The target is the invasion protein B homolog BruAb1_0366 from Brucella abortus biovar 1.

Target sequence: ASLPGGASTLQETYQDWTVSCQSQKDTTACVMRQEQSSAQTGQRVLTAELRNVAGGKVDGVLLMPFGLDLAKGASLKIDDTAGPNLTFSTCLPQGCLAPVSFDAKQVAALKSGTNINVTTTALSPSQPVAFKISLKGFGAALDRIQALTK

Starting binder sequence: SREEFQKKLFKFIEELRESGEITEKMENFYKKLFREFGPEALKQFFYVMSKNGGKYQKAYKKLLDFFLKYYN

Predicted structure:
């Protein structure tokens, strides 16, 4: 597969999701990304980077702030529907990573939903910490990736 | 300088602990987070906590305000 006009890269924004693709020879790889930042501090708070996988599935990573209780992981809901539970894998200078996989049924919920609700736990004091990942534009971004990687 | 900011920040954290606004465990955790991951990571954590409810939300807002006032 190749990108439009034979381009080596592509970046397109679909509401709250940005599609980024790179093409090398006959292979095109795309991700969709949402980055949430605080206007108050100018800092990134959460990044979601997802990709299309065979079988109508989506996987990727969430990059979350330091200070969370990593042993307790993260719990996801797609609006009010149960989603996957995540285990943190490692911490980088930019934050701590939790890999995520959505099966085809969950992907359908993502395409029709409003938010992914993420619940984590702060390490000290131990208390719930919630994040929301907007699904505005998720379906359009995923459809675009699927079209570009065919 | 980073050393001078750290000194002021840690003193402020200690004052909050002495006043009972945060616990000794919280004080030690923030100092550890600063030393291991730096001031930006701690600022990010205080921001996140200041937007979440809980018993210590007021303290987190004070800690974030300290960063916004004294840390470029």
């Amino acid at each position: 597969a190749s990108l439009p006009g034979g381009a080596s890269t592509l970046q397109e924004t679909y509401q709250d999701w940005t599609v980024s693709c790179q093409s090398q020879k006959d292979t095109t790889a795309c991700v969709m990304r949402q980055e949430q930042s605080s206007a108050q501090t100018g800092q990134r708070v959460l990044t979601a980077e997802l990709r299309n996988v065979a079988g109508g599935k989506v996987d990727g990573v969430l990059l979350m702030p330091f200070g969370l209780d990593l042993a307790k992981g993260a719990s996801l809901k797609i609006d009010d529907t149960a989603g996957p539970n995540l285990t943190f894998s490692t911490c980088l200078p930019q934050g701590c990573l939790a890999p995520v996989s959505f099966d085809a049924k969950q992907v359908a919920a993502l395409k029709s939903g409003t938010n992914i609700n993420v619940t984590t736990t702060a390490l000290s004091p131990s208390q719930p910490v919630a994040f929301k990942i907007s699904l505005k534009g998720f379906g359009a971004a995923l459809d675009r990736i699927q079209a570009l990687t065919k | 300088s980073r050393e001078e900011f750290q000194k002021k920040l840690f003193k402020f954290i200690e004052e909050l602990r002495e006043s009972g606004e945060i616990t000794e465990k919280m004080e030690n955790f923030y100092k550890k987070l600063f030393r291991e991951f730096g001031p930006e990571a701690l600022k990010q954590f205080f921001y996140v906590m200041s937007k979440n409810g809980g018993k210590y939300q007021k303290a987190y807002k004070k800690l974030l305000d300290f960063f916004l006032k004294y840390y470029n």

Every structure and every shift in binding described here is a computed prediction, not a measurement.

## Design 1

Problem: The starting binder is the first baseline. Its Y47 rests against target S38, T41 and V45, and its M49 against target A122, Q127 and V129. Consider Y47F/M49Y, both in helix 3. Does it raise, lower or preserve predicted binding?

Solution: It lowers it, and the baseline stays. The binder cannot be placed reliably, so its new contacts are unknown. The lost hydroxyl at 47 or the bulkier ring at 49 could be responsible.

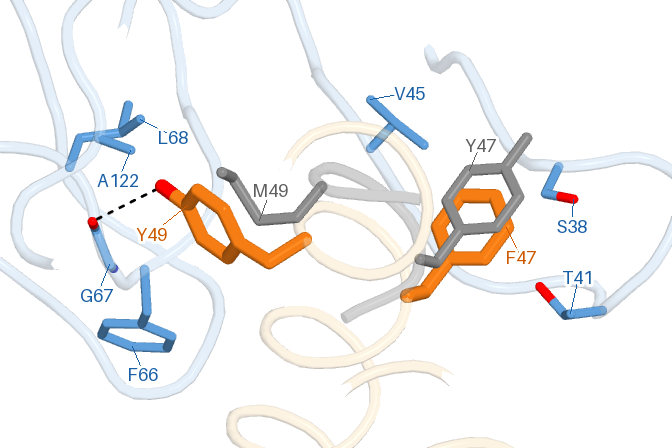
Y47F/M49Y near target S38, T41, V45 and A122, with old side chains gray, new ones orange and target residues blue. Here and below, any dashes link polar atoms that lie close in one sampled model; the text counts only contacts that most of the models share.

## Design 2

Problem: In helix 3, binder K43 touches target T41 and Q43, while binder K51 hydrogen-bonds to target Q40. With K43Q/K51Q, would the modelled complex be more or less stable?

Solution: About equally stable, so neither change is kept. The glutamine at 43 still touches target T41 and hydrogen-bonds to target Q43, though neighboring bonds to that residue disappear. The one at 51 only grazes target Q40. Neither positive charge seems essential.

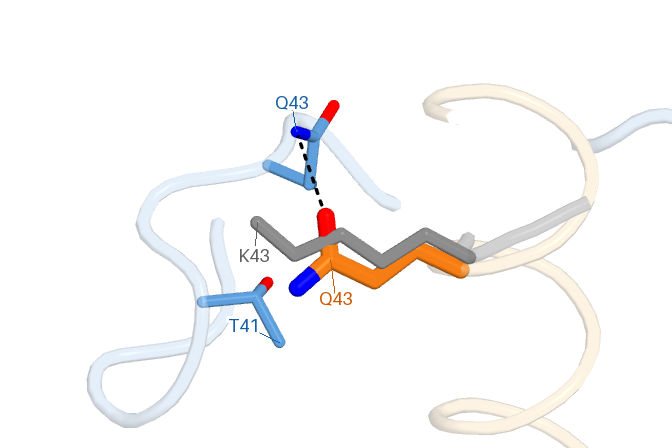
K43Q beside target T41 and Q43.

## Design 3

Problem: Binder F29, in helix 2, lies against target G67, L123 and S124. In helix 3, A41 meets target F66, and F45 meets target G67 and A122. Is predicted binding lost with F29H/A41F/F45Q?

Solution: Yes, it declines, and no dependable arrangement emerges. Crowding at 41 or the loss of a nonpolar ring at 45 may contribute, but the changes cannot be separated.

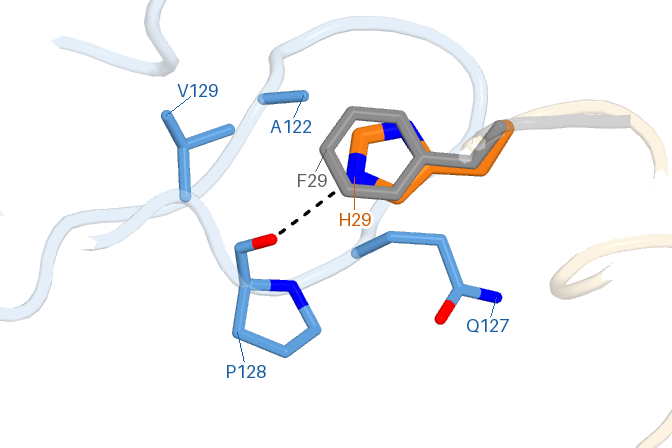
F29H, with the earlier binder overlaid on the new pose, near target A122, Q127, P128 and V129.

## Design 4

Problem: Consider A41W/Y47Q/N52Y. Binder A41 touches target F66, and Y47 covers target S38, T41 and V45. Binder N52 contacts target V129 and hydrogen-bonds to the backbone of target A130. Does predicted binding rise, fall or hold?

Solution: It falls, and the binder's position is uncertain. Large rings may not fit at 41 and 52, and glutamine offers less packing surface at 47.

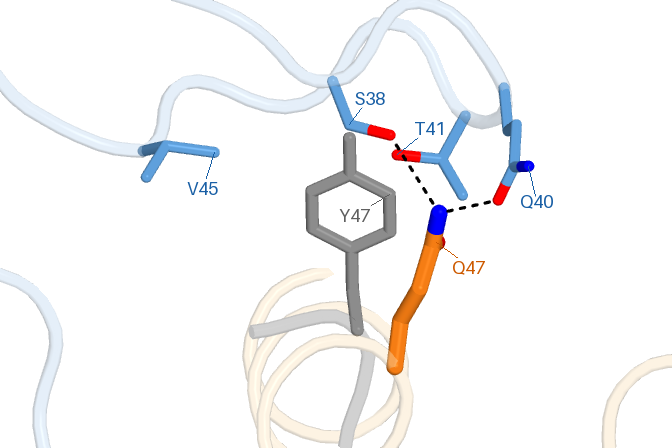
Y47Q among target S38, Q40, T41 and V45.

## Design 5

Problem: Binder M26, in helix 2, leans on target P125, while N52 meets the target strand at V129 and A130. Would M26F/N52V make the computed complex more or less stable?

Solution: Less stable, with no trustworthy pose. Valine's side chain cannot hydrogen-bond to the target backbone, a plausible cost, although the ring at 26 may also matter.

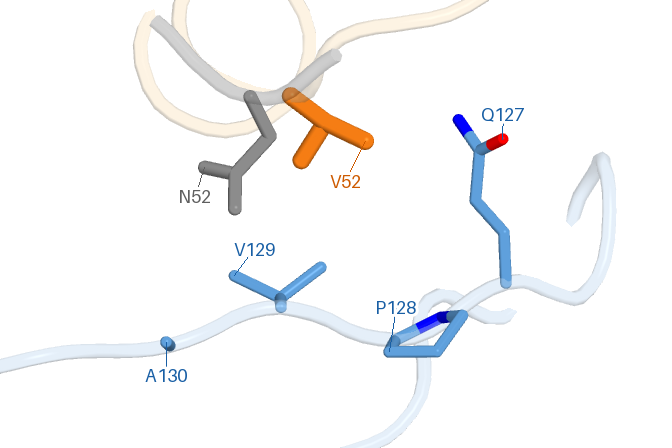
N52V beside target Q127, P128, V129 and A130.

## Design 6

Problem: Binder E40, K51 and N52 hydrogen-bond to target Q43, Q40 and A130, respectively. Is predicted binding lost with E40S/K51N/N52F?

Solution: Yes, it weakens, and the starting binder remains the baseline. The new contacts cannot be read reliably. Phenylalanine lacks the amide that bonds to the target strand, making position 52 a suspect again.

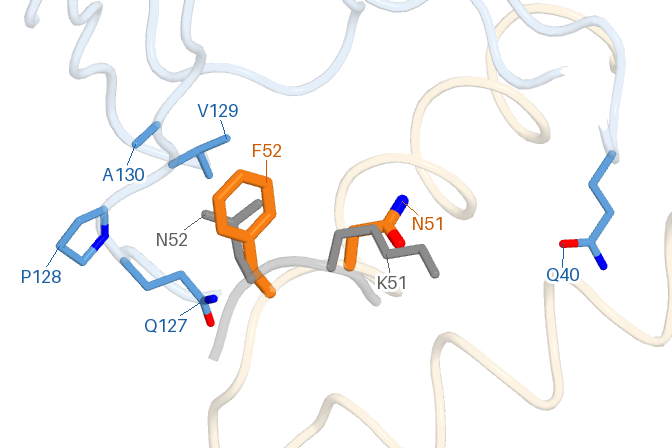
K51N/N52F with target Q40, V129 and A130.

## Design 7

Problem: Consider K51Q/Y60H/Y70N. Binder K51 hydrogen-bonds to target Q40. In helix 4, Y60 skims target S124 and P125, and Y70 has no lasting contact. Does this raise, lower or preserve predicted binding?

Solution: It raises it greatly, and this design becomes the baseline. Binder H60 settles against target P125, as does M49, which leaves target V129. Binder Q51 only brushes target Q40, and N70 makes no steady contact. Closer packing around the proline may explain the gain, but no change is tested alone.

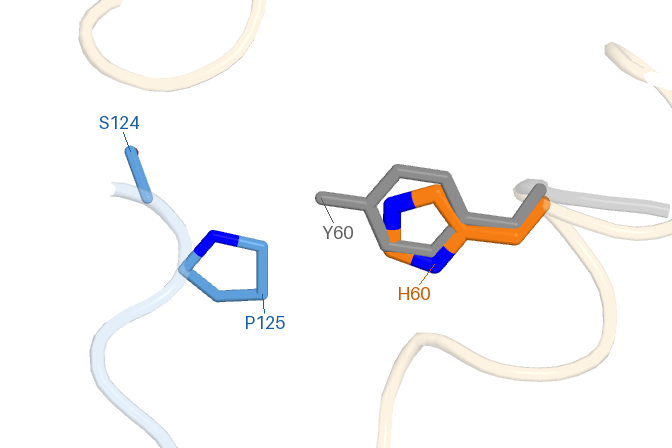
Y60H beside target S124 and P125.

## Design 8

Problem: Binder F37, in helix 2, contacts target F66, and E40 hydrogen-bonds to target Q43. If F37Y/E40S went in, would the modelled complex be more or less stable?

Solution: About equally stable, and the baseline stands. Both new residues keep their predecessors' contacts, probably because tyrosine retains the aromatic ring and serine can still hydrogen-bond.

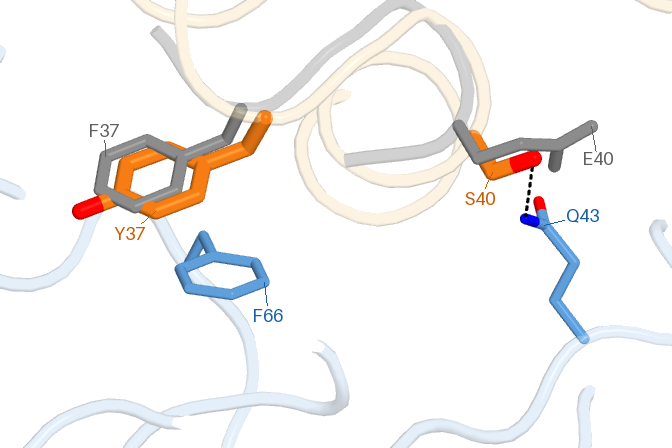
F37Y/E40S with target F66 and Q43.

## Design 9

Problem: Binder S19 in helix 1 and Q57 in helix 4 have no persistent contact with the target. Is predicted binding lost with S19K/Q57E?

Solution: No, it improves slightly, and both changes join the baseline. Neither new residue engages the target, though the backbone of binder N52 gains a hydrogen bond to target Q127. Any effect is presumably indirect.

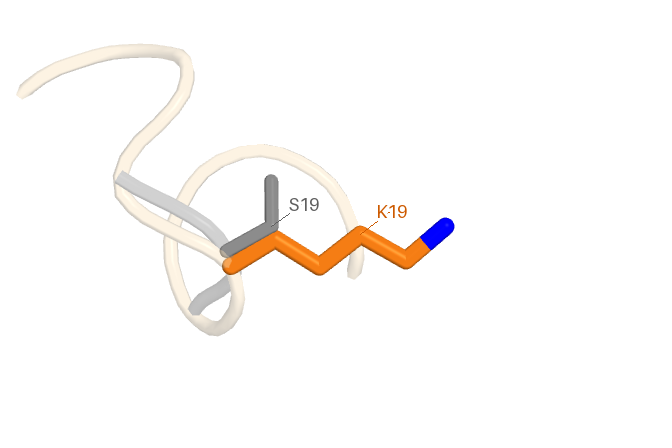
S19K, with no target residue close enough to draw.

## Design 10

Problem: Consider K25N/F29T/Q51Y. Binder K25 and Q51 only graze target S124 and Q40, respectively, while F29 covers target G67, L123 and S124. Does predicted binding rise, fall or hold?

Solution: It falls sharply. Binder N25 and Y51 now hydrogen-bond to target S124 and Q40, but T29 reaches only target S124. The new polar bonds apparently cannot repay the loss of the ring's broad packing.

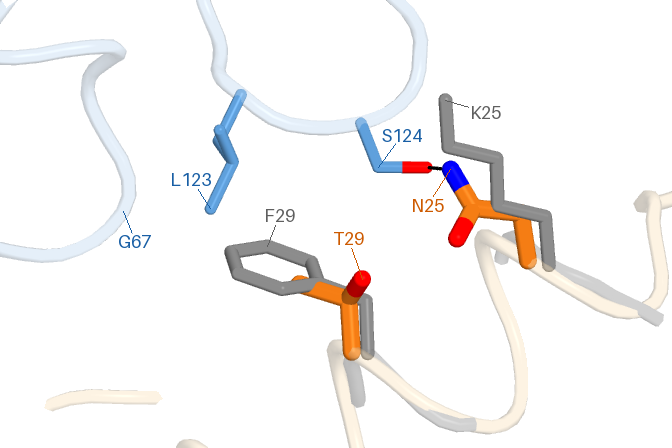
K25N/F29T near target G67, L123 and S124.

## Design 11

Problem: Binder F29 covers target G67, L123 and S124. Binder Q44 hydrogen-bonds to target Q43 and R44 and touches target P65, while L68 meets target Q40. Would F29D/Q44Y/L68K leave the computed complex more or less stable?

Solution: Much less stable. Binder Y44 hydrogen-bonds to the target backbone at R44, V45 and L46, but D29 retains only target S124, and K68 scarcely reaches target T41. Replacing nonpolar packing with charges, which are costly to bury, likely outweighs the added bonds.

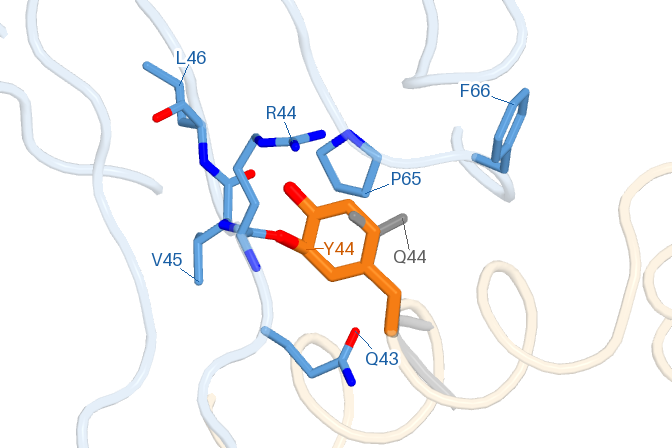
Q44Y among target Q43, R44, V45, L46 and P65.

## Design 12

Problem: Binder H60 rests on target P125, and L68 on target Q40. Is predicted binding lost with H60M/L68S?

Solution: Yes, it declines, so design 9 remains the baseline. Neither M60 nor S68 stays in contact with the target. Helix 4 seems to provide useful support, though the share of each position is unresolved.

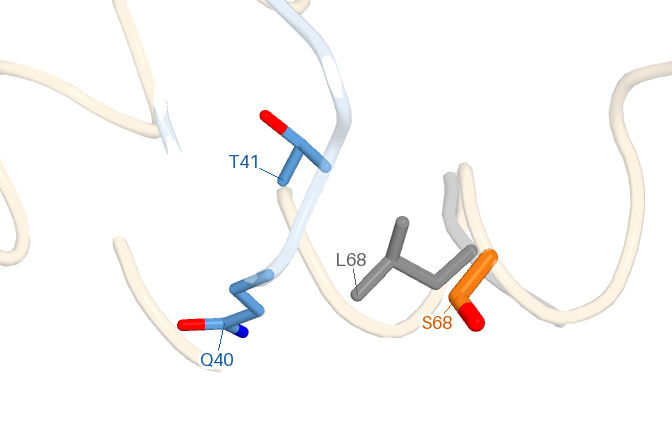
L68S near target Q40 and T41.

## Design 13

Problem: Consider F37R/E40D/N52Q. Binder F37 touches target F66, E40 hydrogen-bonds to target Q43, and N52 engages target Q127, V129 and A130. Does this raise, lower or preserve predicted binding?

Solution: It raises it, and all three changes enter the baseline. Binder R37 still lies against target F66, D40 keeps only the backbone bond to target Q43, and Q52 holds target V129 and A130. Arginine's positive charge may interact favorably with the aromatic ring, but the contacts alone do not explain the gain.

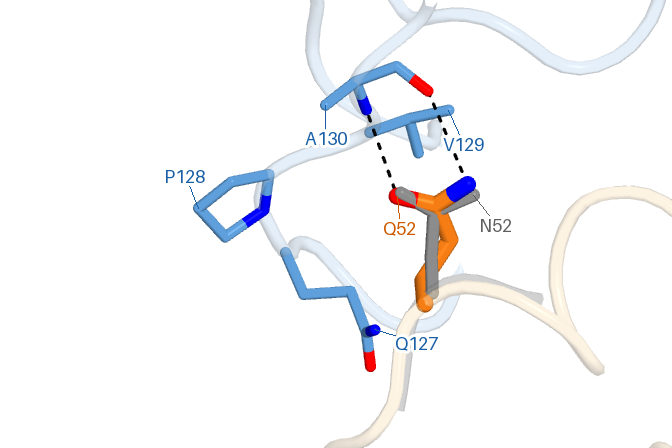
N52Q beside target Q127, P128, V129 and A130.

## Design 14

Problem: Binder R37 meets target F66, M49 meets target A122, P125 and Q127, and Q52 meets target V129 and A130. With R37M/M49Y/Q52W, would the modelled complex be more or less stable?

Solution: Far less stable, and the binder has no reliable placement. As in earlier designs, aromatic rings at 49 or 52 may crowd the target strands. Losing the arginine could add to the cost.

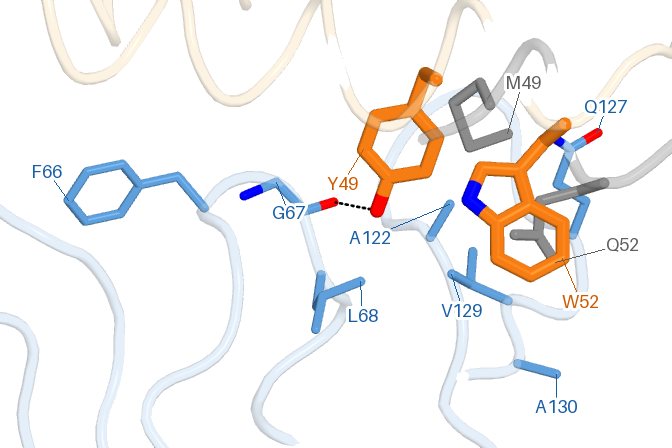
M49Y/Q52W near target F66, A122, Q127, V129 and A130.

## Design 15

Problem: Along binder helix 2, K25 skims target S124, F29 covers target G67, L123 and S124, and R37 touches target F66. Is predicted binding lost with K25E/F29H/R37G?

Solution: Yes, it weakens. Binder E25 contacts target S124, and H29 keeps the old ring's partners while bonding to that serine's backbone. Binder G37, however, loses target F66. Glycine is the likeliest cause, since it removes a side chain and tends to destabilize helices.

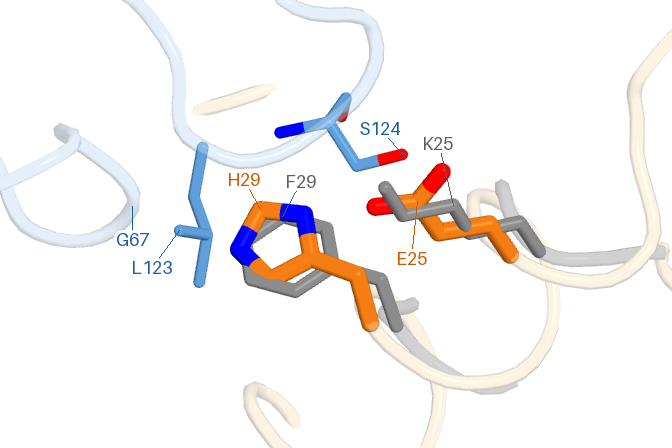
K25E/F29H near target G67, L123 and S124.

## Design 16

Problem: Consider K43Q/Q52N/L64F. Binder K43 touches target T41 and Q43, Q52 holds target V129 and A130, and L64 in helix 4 brushes target Q40 and T41. Does predicted binding rise, fall or hold?

Solution: It holds, and the baseline is unchanged. Positions 43 and 52 keep their partners, suggesting that either amide suits 52. Binder F64 sits more firmly on target Q40 and T41, perhaps offset by Y47 losing target T41 and A41 losing target F66.

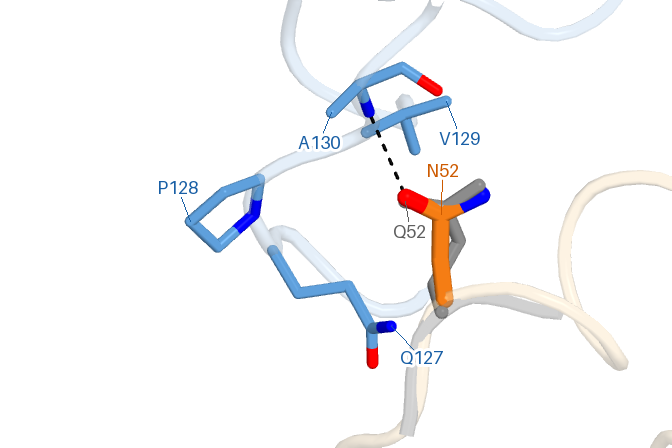
Q52N beside target Q127, P128, V129 and A130.

## Design 17

Problem: Binder R37 contacts target F66, the backbone of D40 bonds to target Q43, and K43 touches target T41 and Q43. Would R37D/D40E/K43Q make the computed complex more or less stable?

Solution: Less stable. The new residues keep the same partners, though binder Y47 loses target T41, so the contacts explain little. Because binder E40 and Q43 are tolerated elsewhere, a negative charge beside the target's F66 ring is the probable liability.

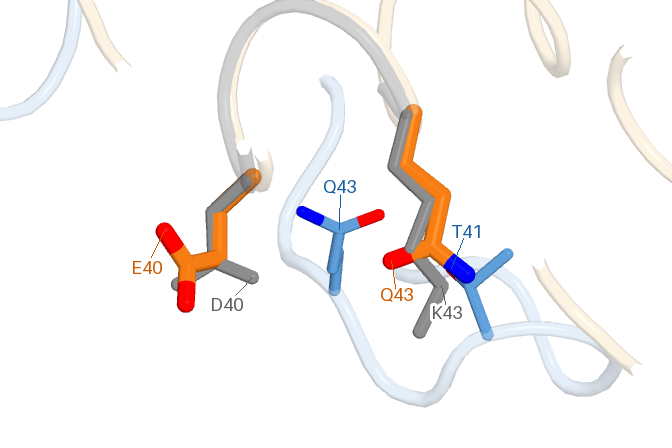
D40E/K43Q with target T41 and Q43.

## Design 18

Problem: Binder F29 covers target G67, L123 and S124, K43 meets target T41 and Q43, and L64 grazes target Q40 and T41. Is predicted binding lost with F29H/K43Q/L64F?

Solution: No, it is preserved, and the baseline stays. All three positions keep their partners, with F64 in closer contact. Histidine's flat ring apparently can stand in for phenylalanine, which points to the accompanying changes in designs 3 and 15.

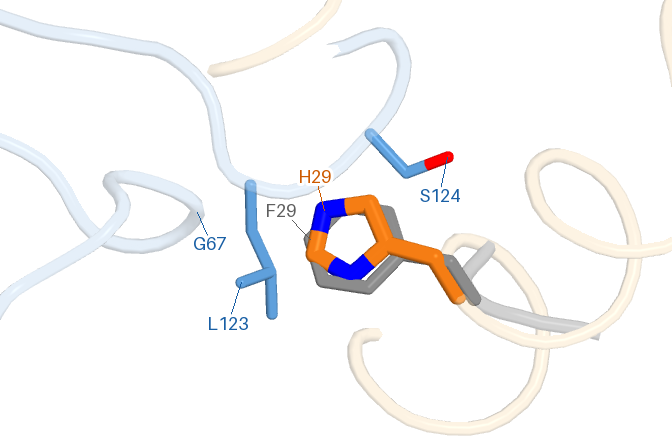
F29H against target G67, L123 and S124.

## Design 19

Problem: Consider R37V/K43Y/L64Q. Binder R37 lies on target F66, K43 touches target T41 and Q43, and L64 skims target Q40 and T41. Does this raise, lower or preserve predicted binding?

Solution: It lowers it. Binder V37 and Y43 keep the old partners and Q64 hydrogen-bonds to target Q40, but Q44 loses its bond to target Q43, and Y47 leaves target T41. Valine, short and less suited to helices, may be a poor substitute for arginine, though the other changes could contribute.

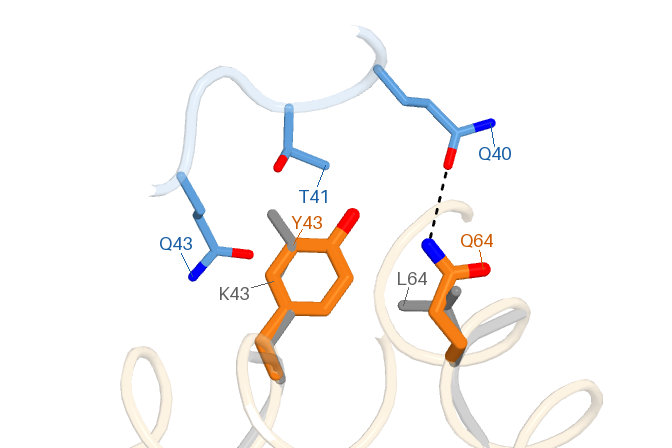
K43Y/L64Q near target Q40, T41 and Q43.

## What the target wants

Design 13 is the best overall, with far better predicted binding than the start. It carries S19K/F37R/E40D/K51Q/N52Q/Q57E/Y60H/Y70N.

Final binder sequence: SREEFQKKLFKFIEELREKGEITEKMENFYKKLFRERGPDALKQFFYVMSQQGGKYEKAHKKLLDFFLKNYN

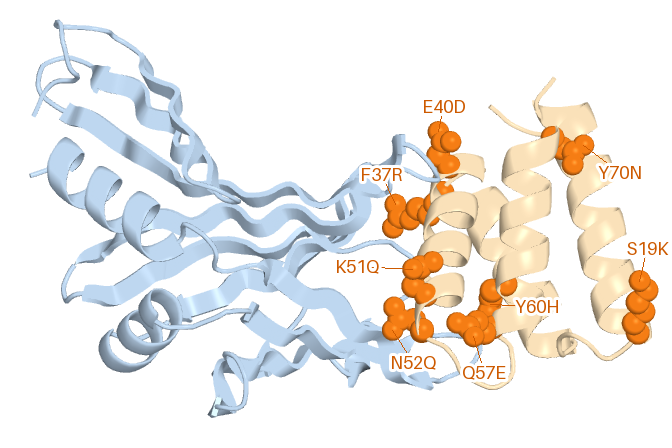
The final complex, with the target pale blue, the binder pale orange and side chains that differ from the start as orange spheres.

The predictions favor an interface centered on binder helix 3. There, Q44 and Q52 hydrogen-bond to the target backbone, while A41, F45, Y47, V48 and M49 supply packing. Position 52 appears to need an amide, either asparagine or glutamine, whereas 40 and 43 accept more than one polar side chain.

On the flanking helices, they favor a flat ring at 29 against target G67, L123 and S124, and arginine or an aromatic residue at 37 against target F66. The best design also places binder M26, Y56 and H60 around target P125, with L68 on target Q40.

They disfavor threonine or aspartate at 29, short or acidic residues at 37, aromatic rings at 41, 49 or 52, and polar replacements at 68. Extra hydrogen bonds do not appear to compensate for lost packing. Since every design combines changes, these preferences remain inferences.